The target was a conserved domain protein from Paenibacillus.

Target sequence: MLVKWLEPVIESECEEINDQLLHNENGEVYSSVITIIKKNVNLDENESYELENCFLVAIRNAVEVSYRKGLIDGISIYRK

Starting nanobody (VHH) binder, numbered sequentially along the chain: EVQLVESGGGLVQPGGSLTLSCAASGFTLSTDPLAWYRQAPGKKRELVAGIGVGGLTKYMDSVKGRFTISRDNAKNSVYLQMNSLRAEDTAVYYCATERVRLGETLSVWGQGTLVTVSS

In silico complex, binder last:
């Protein structure tokens, strides 16, 4: 498996995807979730912060898992 | 290659103010939560303030109303504005982010900057 020397590329590409999901035209969903959290009177400051962090972690994990799977599958097709 | 560098620490009198800065190189801060921690001699490192990607903040109780965390994604930097400083704020202040990769947390820490509050 060639995953080891690809790690810098994987990291760079995942960070680019994360930036697009969090800040660009596609970031409106993320921004909407933050607004909903801010308006929830049943959440204190710490709960609100931790909830955003959980959501962020889920996004980053999904991006990385999906990117790695796609890269590995693409390499397998090429070698065949 | 990934690096956080703090600056702005120094000696200040009680009631004074300082602005701490933290600049990132080798990676972009805009997709990570950011935090300031501090460690006084003989004490455990403690969270001072955090700021999320979406701008939500949290503060330890003893600094609320006195400290303000902020981020500037264009300058790839995070700041801590410290007002009404007290002797108990004396500590080494660290900038940090927690980078999550495949369910693992990878922390990036700066070297620390010393803040001394003394007459």
């Amino acid at each position: 498996m060639l995953v080891k020397w690809l790690e810098p590329v994987i990291e760079s590409e995942c960070e680019e995807i994360n930036d697009q999901l969090l800040h660009n035209e596609n970031g409106e969903v993320y921004s909407s979730v933050i607004t909903i959290i801010k308006k929830n009177v049943n959440l204190d400051e710490n709960e609100s912060y931790e909830l955003e962090n959980c959501f962020l972690v889920a996004i980053r994990n999904a991006v990385e898992v999906s990117y790695r799977k796609g890269l590995i599958d693409g390499i397998s097709i090429y070698r065949k | 290659e990934v690096q956080l560098v703090e600056s702005g620490g120094g000696l200040v009198q009680p009631g004074g103010s300082l602005t701490l800065s933290c600049a990132a190189s080798g990676f972009t801060l805009s997709t990570d939560p950011l935090a300031w921690y501090r460690q006084a001699p003989g004490k455990k490192r403690e969270l001072v303030a955090g700021i999320g990607v979406g701008g939500l903040t949290k503060y330890m109780d003893s600094v609320k109303g006195r400290f303000t965390i902020s981020r500037d994604n264009a300058k790839n930097s995070v700041y801590l504005q410290m007002n009404s400083l007290r002797a108990e704020d004396t500590a080494v202040y660290y900038c940090a982010t927690e980078r999550v990769r495949l369910g693992e947390t990878l922390s990036v820490w700066g070297q620390g900057t010393l803040v001394t509050v003394s007459s």

All structures and outcomes described here were computational predictions rather than measurements.

## Step 1

L56W+R101H was predicted to be severely damaging relative to the starting design, the initial baseline. Binder L56, in CDR2, had packed against target I34, I37, K38, S48 and E52, whereas R101, in CDR3, had only grazed the target. The variant could not be placed reliably. Tryptophan may have been too bulky for the site, although its effect was not isolated.

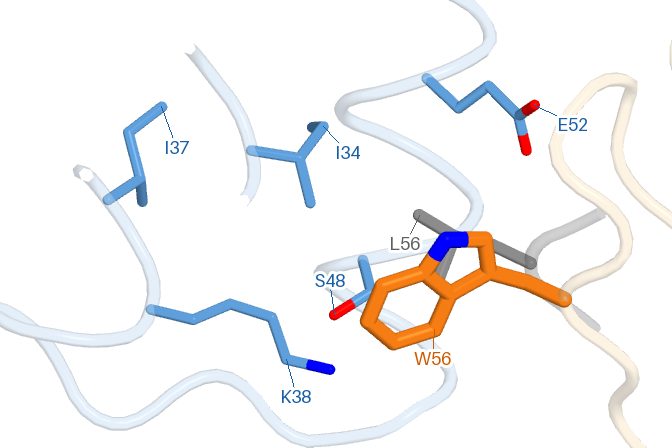
L56W beside target I34, I37, K38, S48 and E52, with the old side chain gray, the new one orange and target residues blue. Dashes in these pictures mark polar contacts in a single prediction; some don't hold up in repeat predictions, and the text doesn't count them.

## Step 2

The CDR2 pair G50D+L56S was also predicted to be highly damaging. Binder G50 had lightly touched target Y49, and no dependable binding mode emerged after mutation. Serine probably gave up leucine's nonpolar packing with target I34 and I37, while aspartate added negative charge near an acidic surface.

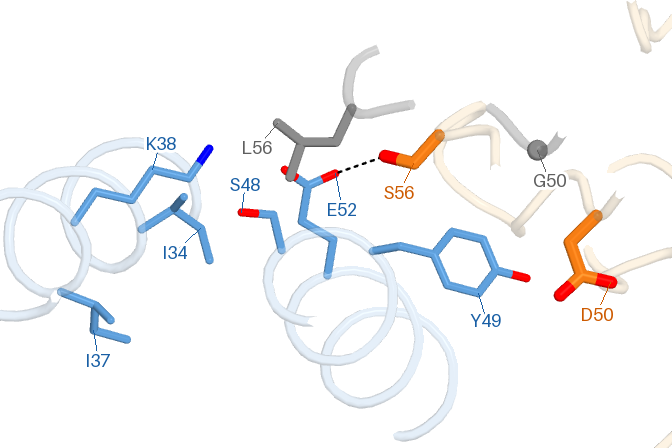
G50D+L56S with target I34, I37, K38 and Y49.

## Step 3

G52H+K58Q, again in CDR2, was predicted to be damaging. Binder K58 had rested against target E45 and Y49 and formed a salt bridge with E50; binder G52 had skimmed target Y49 and E52. Neutral glutamine could not preserve that salt bridge, a plausible cost, but the new contacts were uncertain.

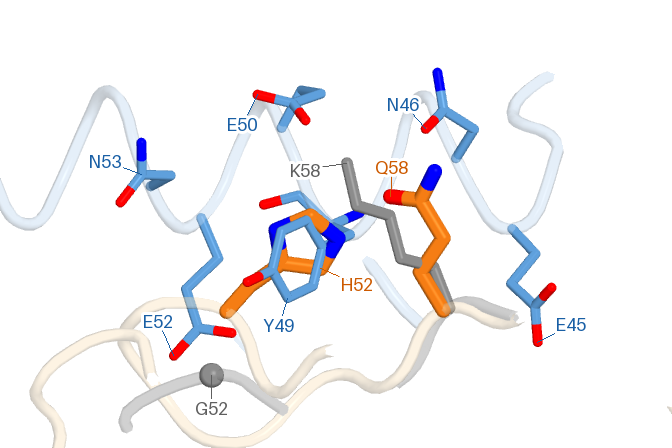
G52H+K58Q laid onto the earlier pose, with target E45, Y49, E50 and E52.

## Step 4

Severe damage was predicted for G50L+I51V+G52L. All three CDR2 residues had made marginal contact with target Y49, and the variant had no reliable placement. Two leucines in place of glycines may have crowded this surface or distorted the loop.

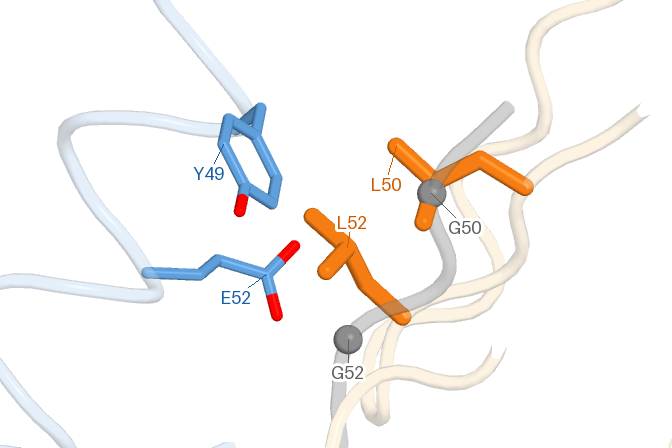
G50L+G52L with target Y49 and E52.

## Step 5

G50V+G52Y was likewise predicted to be strongly damaging. The binder glycines' light contacts around target Y49 gave way to an unresolved complex, again possibly because the new side chains needed too much room.

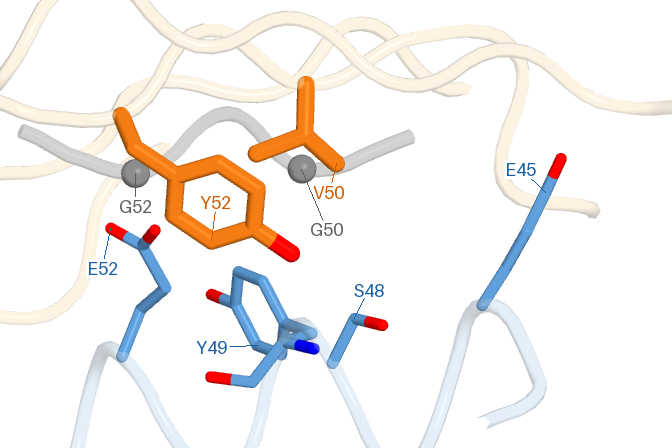
G50V+G52Y with target E45, S48, Y49 and E52.

## Step 6

D32N+L56I+L102Y was predicted to be advantageous and became the baseline. In CDR1, N32 replaced a salt bridge to target R60 with a hydrogen bond. Binder I56 retained packing against target I34, I37, K38 and S48, exchanging E52 for Y49. In CDR3, Y102 kept the backbone hydrogen bond to target E64 and packing against R68, adding a hydrogen bond to R68 and contact with E7.

Elsewhere, binder V100 shifted from target V57 to R60, and binder T31 lost its side-chain hydrogen bond to R60. Tyrosine's combination of ring and hydroxyl may have helped, but no mutation could be credited individually.

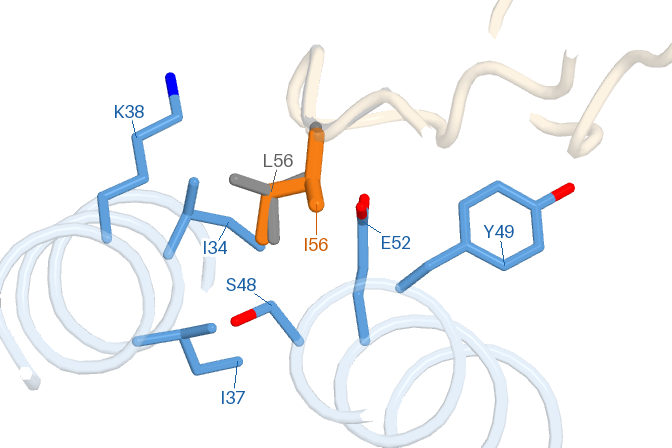
L56I with target I34, I37, K38, S48 and Y49.

## Step 7

Against the new baseline, T31R+G54Y was predicted to be severely damaging. Binder T31, in CDR1, had hydrogen-bonded to target E15 while nestling against N18, D19 and L22, and the binder G54 backbone had bonded to target E52. The variant's position was indeterminate; large side chains plausibly disrupted one or both close fits.

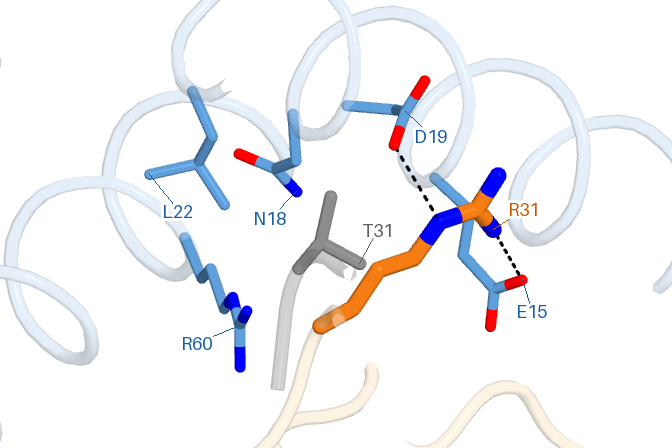
T31R with target E15, N18, D19, L22 and R60.

## Step 8

L34M+V53I+G55I was predicted to be damaging. In CDR2, I53 kept valine's contact with target L56 but lost L22 and Y30, while binder I55 gained packing against target I34. Binder M34, like leucine, scarcely reached target Y49. Hydrogen bonds from binder N32 to target R60 and binder G54 to target E52 disappeared, suggesting that the added bulk displaced the loops.

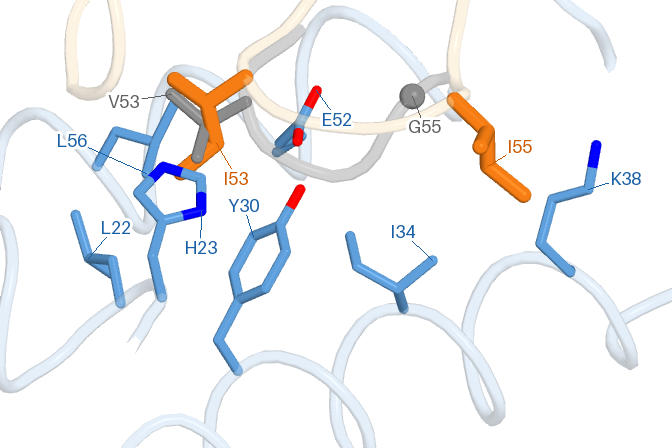
V53I+G55I with target L22, Y30, I34, E52 and L56.

## Step 9

The prediction for S30E+I56W was strongly damaging. Binder S30, in CDR1, had hydrogen-bonded to target D19, which glutamate would be expected to repel. Tryptophan again replaced an aliphatic residue facing target I34 and I37. Without a trustworthy complex, neither repulsion nor crowding could be singled out.

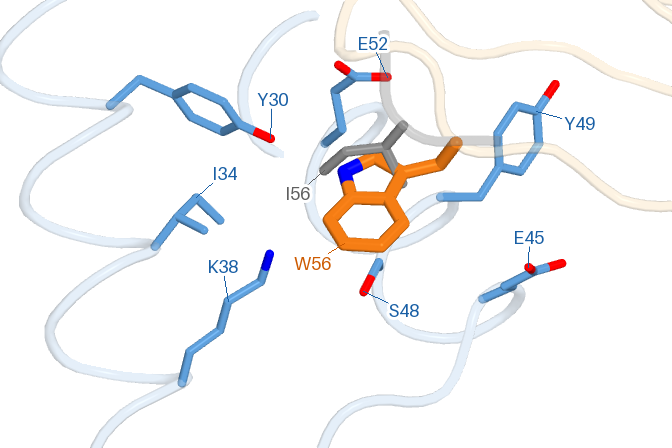
I56W with target Y30, I34, K38, S48 and Y49.

## Step 10

L34H+G52A was predicted to be highly damaging. Both original binder residues had only brushed target Y49, and the variant lacked a credible binding mode. The contacts did not explain so large an effect.

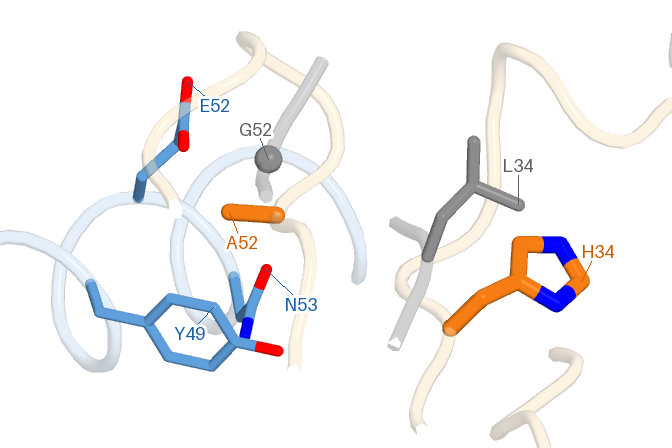
L34H+G52A with target Y49, E52 and N53.

## Step 11

For T31S+R99G+R101P, the predicted damage was severe. In the baseline, binder R99 formed a salt bridge with target E11, and binder R101 with E7 and E11. The variant could not be positioned with confidence. Removing both CDR3 charges probably cost attraction to this acidic patch, and proline may have constrained the loop; serine also removed a methyl group from CDR1.

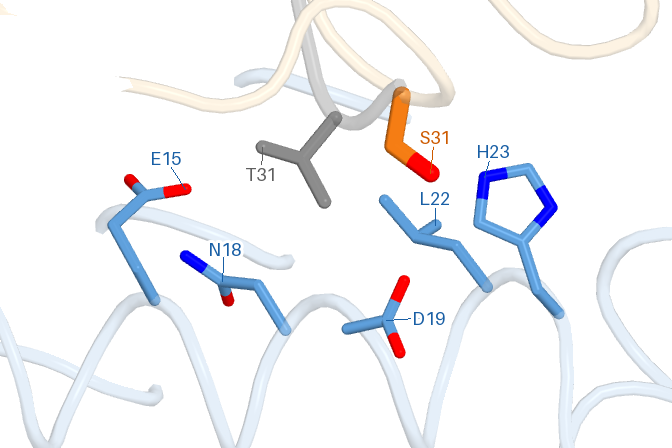
T31S laid onto the earlier pose, with target E15, N18, D19 and L22.

## Step 12

T31Q+G103T was predicted to be damaging. Binder Q31 hydrogen-bonded to the backbone of target E15 but lost threonine's packing against N18 and L22, suggesting a poorer fit for the longer side chain. In CDR3, T103 made no persistent contact where glycine had grazed target N61 and E64. Binder N32 also lost its bond to target R60.

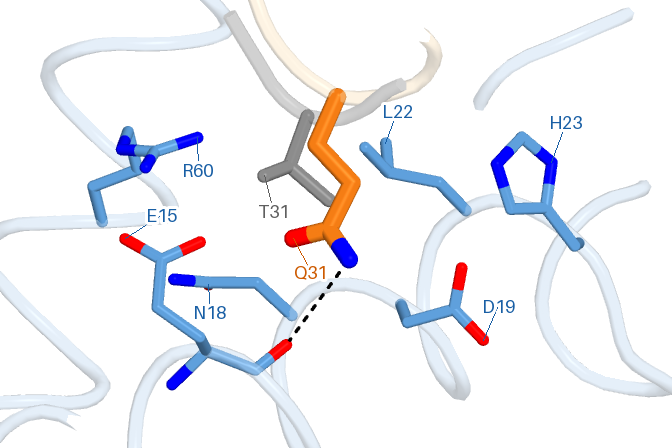
T31Q with target E15, N18, D19, L22 and R60.

## Step 13

G52R+R101N+Y102R was predicted to be severely damaging. It removed the binder arginine paired with target E7 and E11, and put a positive charge where tyrosine had engaged target R68. Either change, or the long side chain at binder position 52, could have contributed, but no reliable complex was obtained.

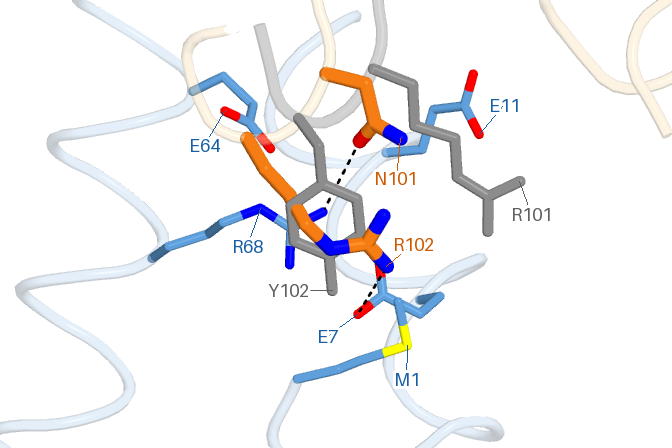
R101N+Y102R with target E7, E11, E64 and R68.

## Step 14

S30R alone was predicted to be advantageous and was carried into the baseline. Binder R30 replaced serine's hydrogen bond to target D19 with a salt bridge, and packed against target H23 while keeping the backbone bond to it. Complementary charge and longer reach apparently outweighed the lost contact between binder V53 and target Y30.

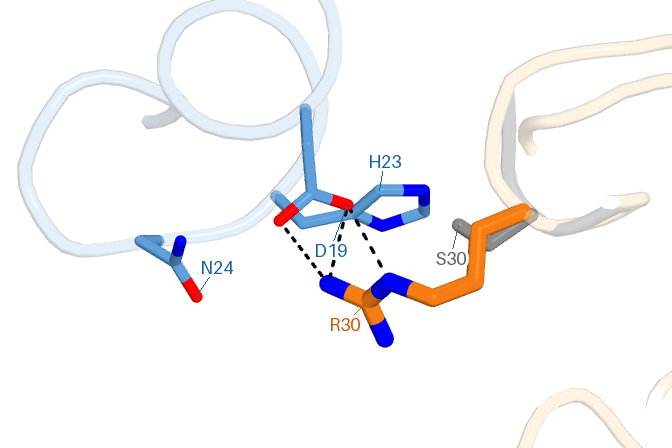
S30R with target D19, H23 and N24.

## Step 15

T31S was predicted to be tolerated, with essentially no change, and was not retained. Binder S31 hydrogen-bonded to target D19 in place of threonine's broader contacts. A new salt bridge from binder R99 to target E15 and a backbone hydrogen bond from binder G54 to target K38 may have compensated.

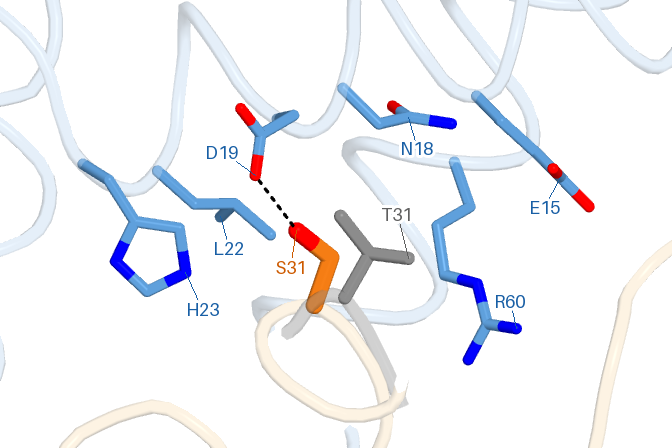
T31S with target E15, N18, D19, L22 and R60.

## Step 16

On its own, G50V was predicted to be damaging. Valine packed against target Y49, which glycine had hardly touched, and binder P33 gained contacts with target Y49 and E52. However, binder T31 lost target E15 and N18, and binder N32 lost target R60. Extra packing at CDR2 seemed to shift the binder at the expense of CDR1 hydrogen bonds.

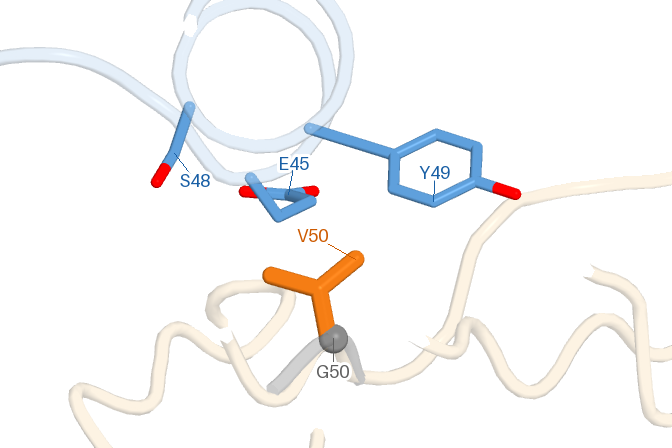
G50V with target E45, S48 and Y49, the old binder laid onto the new pose.

## Step 17

G52K was predicted to be strongly damaging. Binder G52 had lain beside target Y49 and E52, and the variant found no well-defined placement. Although lysine could in principle pair with that glutamate, it was probably too long for the available space.

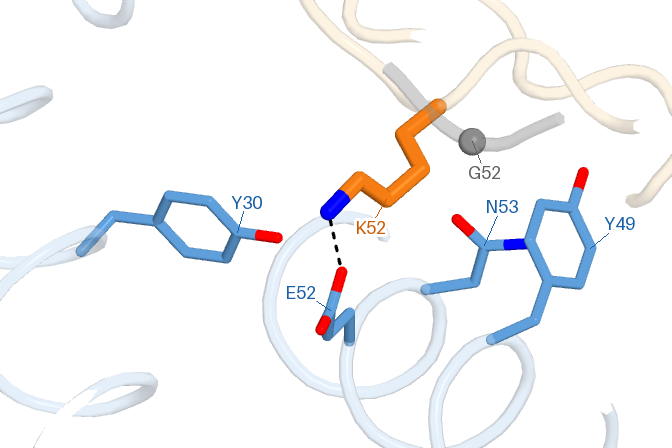
G52K with target Y30, Y49, E52 and N53.

## Step 18

T28S+G52T was predicted to be advantageous and became the baseline. Binder T52 turned glycine's glancing contacts into packing against target Y49 and E52, with a hydrogen bond to E52, and binder P33 gained contact with target N53. In CDR1, S28 lost threonine's faint contact with target E15. The compact, hydroxyl-bearing T52 was thus the likelier contributor, although the mutations were not tested separately.

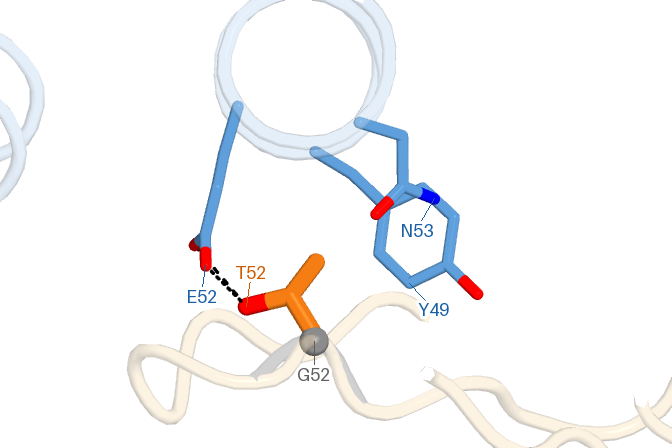
G52T with target Y49, E52 and N53.

## Best design and target preferences

The best design carried T28S+S30R+D32N+G52T+L56I+L102Y. It was predicted to be far better than the start, with moderate confidence in its interface.

Final sequence: EVQLVESGGGLVQPGGSLTLSCAASGFSLRTNPLAWYRQAPGKKRELVAGITVGGITKYMDSVKGRFTISRDNAKNSVYLQMNSLRAEDTAVYYCATERVRYGETLSVWGQGTLVTVSS

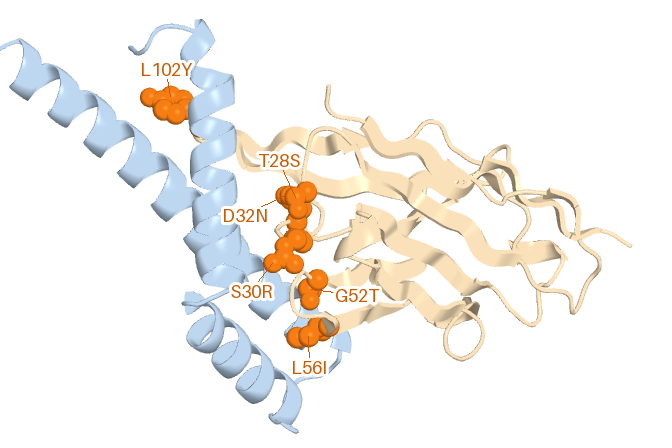
The final complex, with the target pale blue, the binder pale orange and side chains differing from the start as orange spheres.

The predictions favored positive binder residues opposite the acidic groups of the target helices: R30 with D19, K58 with E50, framework K64 with E45, and R99 with E11. In CDR1, they favored a small hydroxyl residue at 31 and accommodated asparagine at 32, bonded to target R60. In CDR2, they favored threonine at 52, glycine at 50, valine at 53 against target L22 and L56, and leucine or isoleucine at 56 against target I34 and I37. Binder G54 supplied a backbone bond to target E52, and binder Y102 engaged target E64 and R68.

The clearest changes to avoid were valine at binder position 50 and lysine at 52. Combined mutations also argued, less directly, against other large residues at 52, long side chains at 31, tryptophan or serine at 56, glutamate at 30 and removal of the CDR3 arginines. Overall, the predictions favored added contacts that left the CDR1 hydrogen bonds largely intact.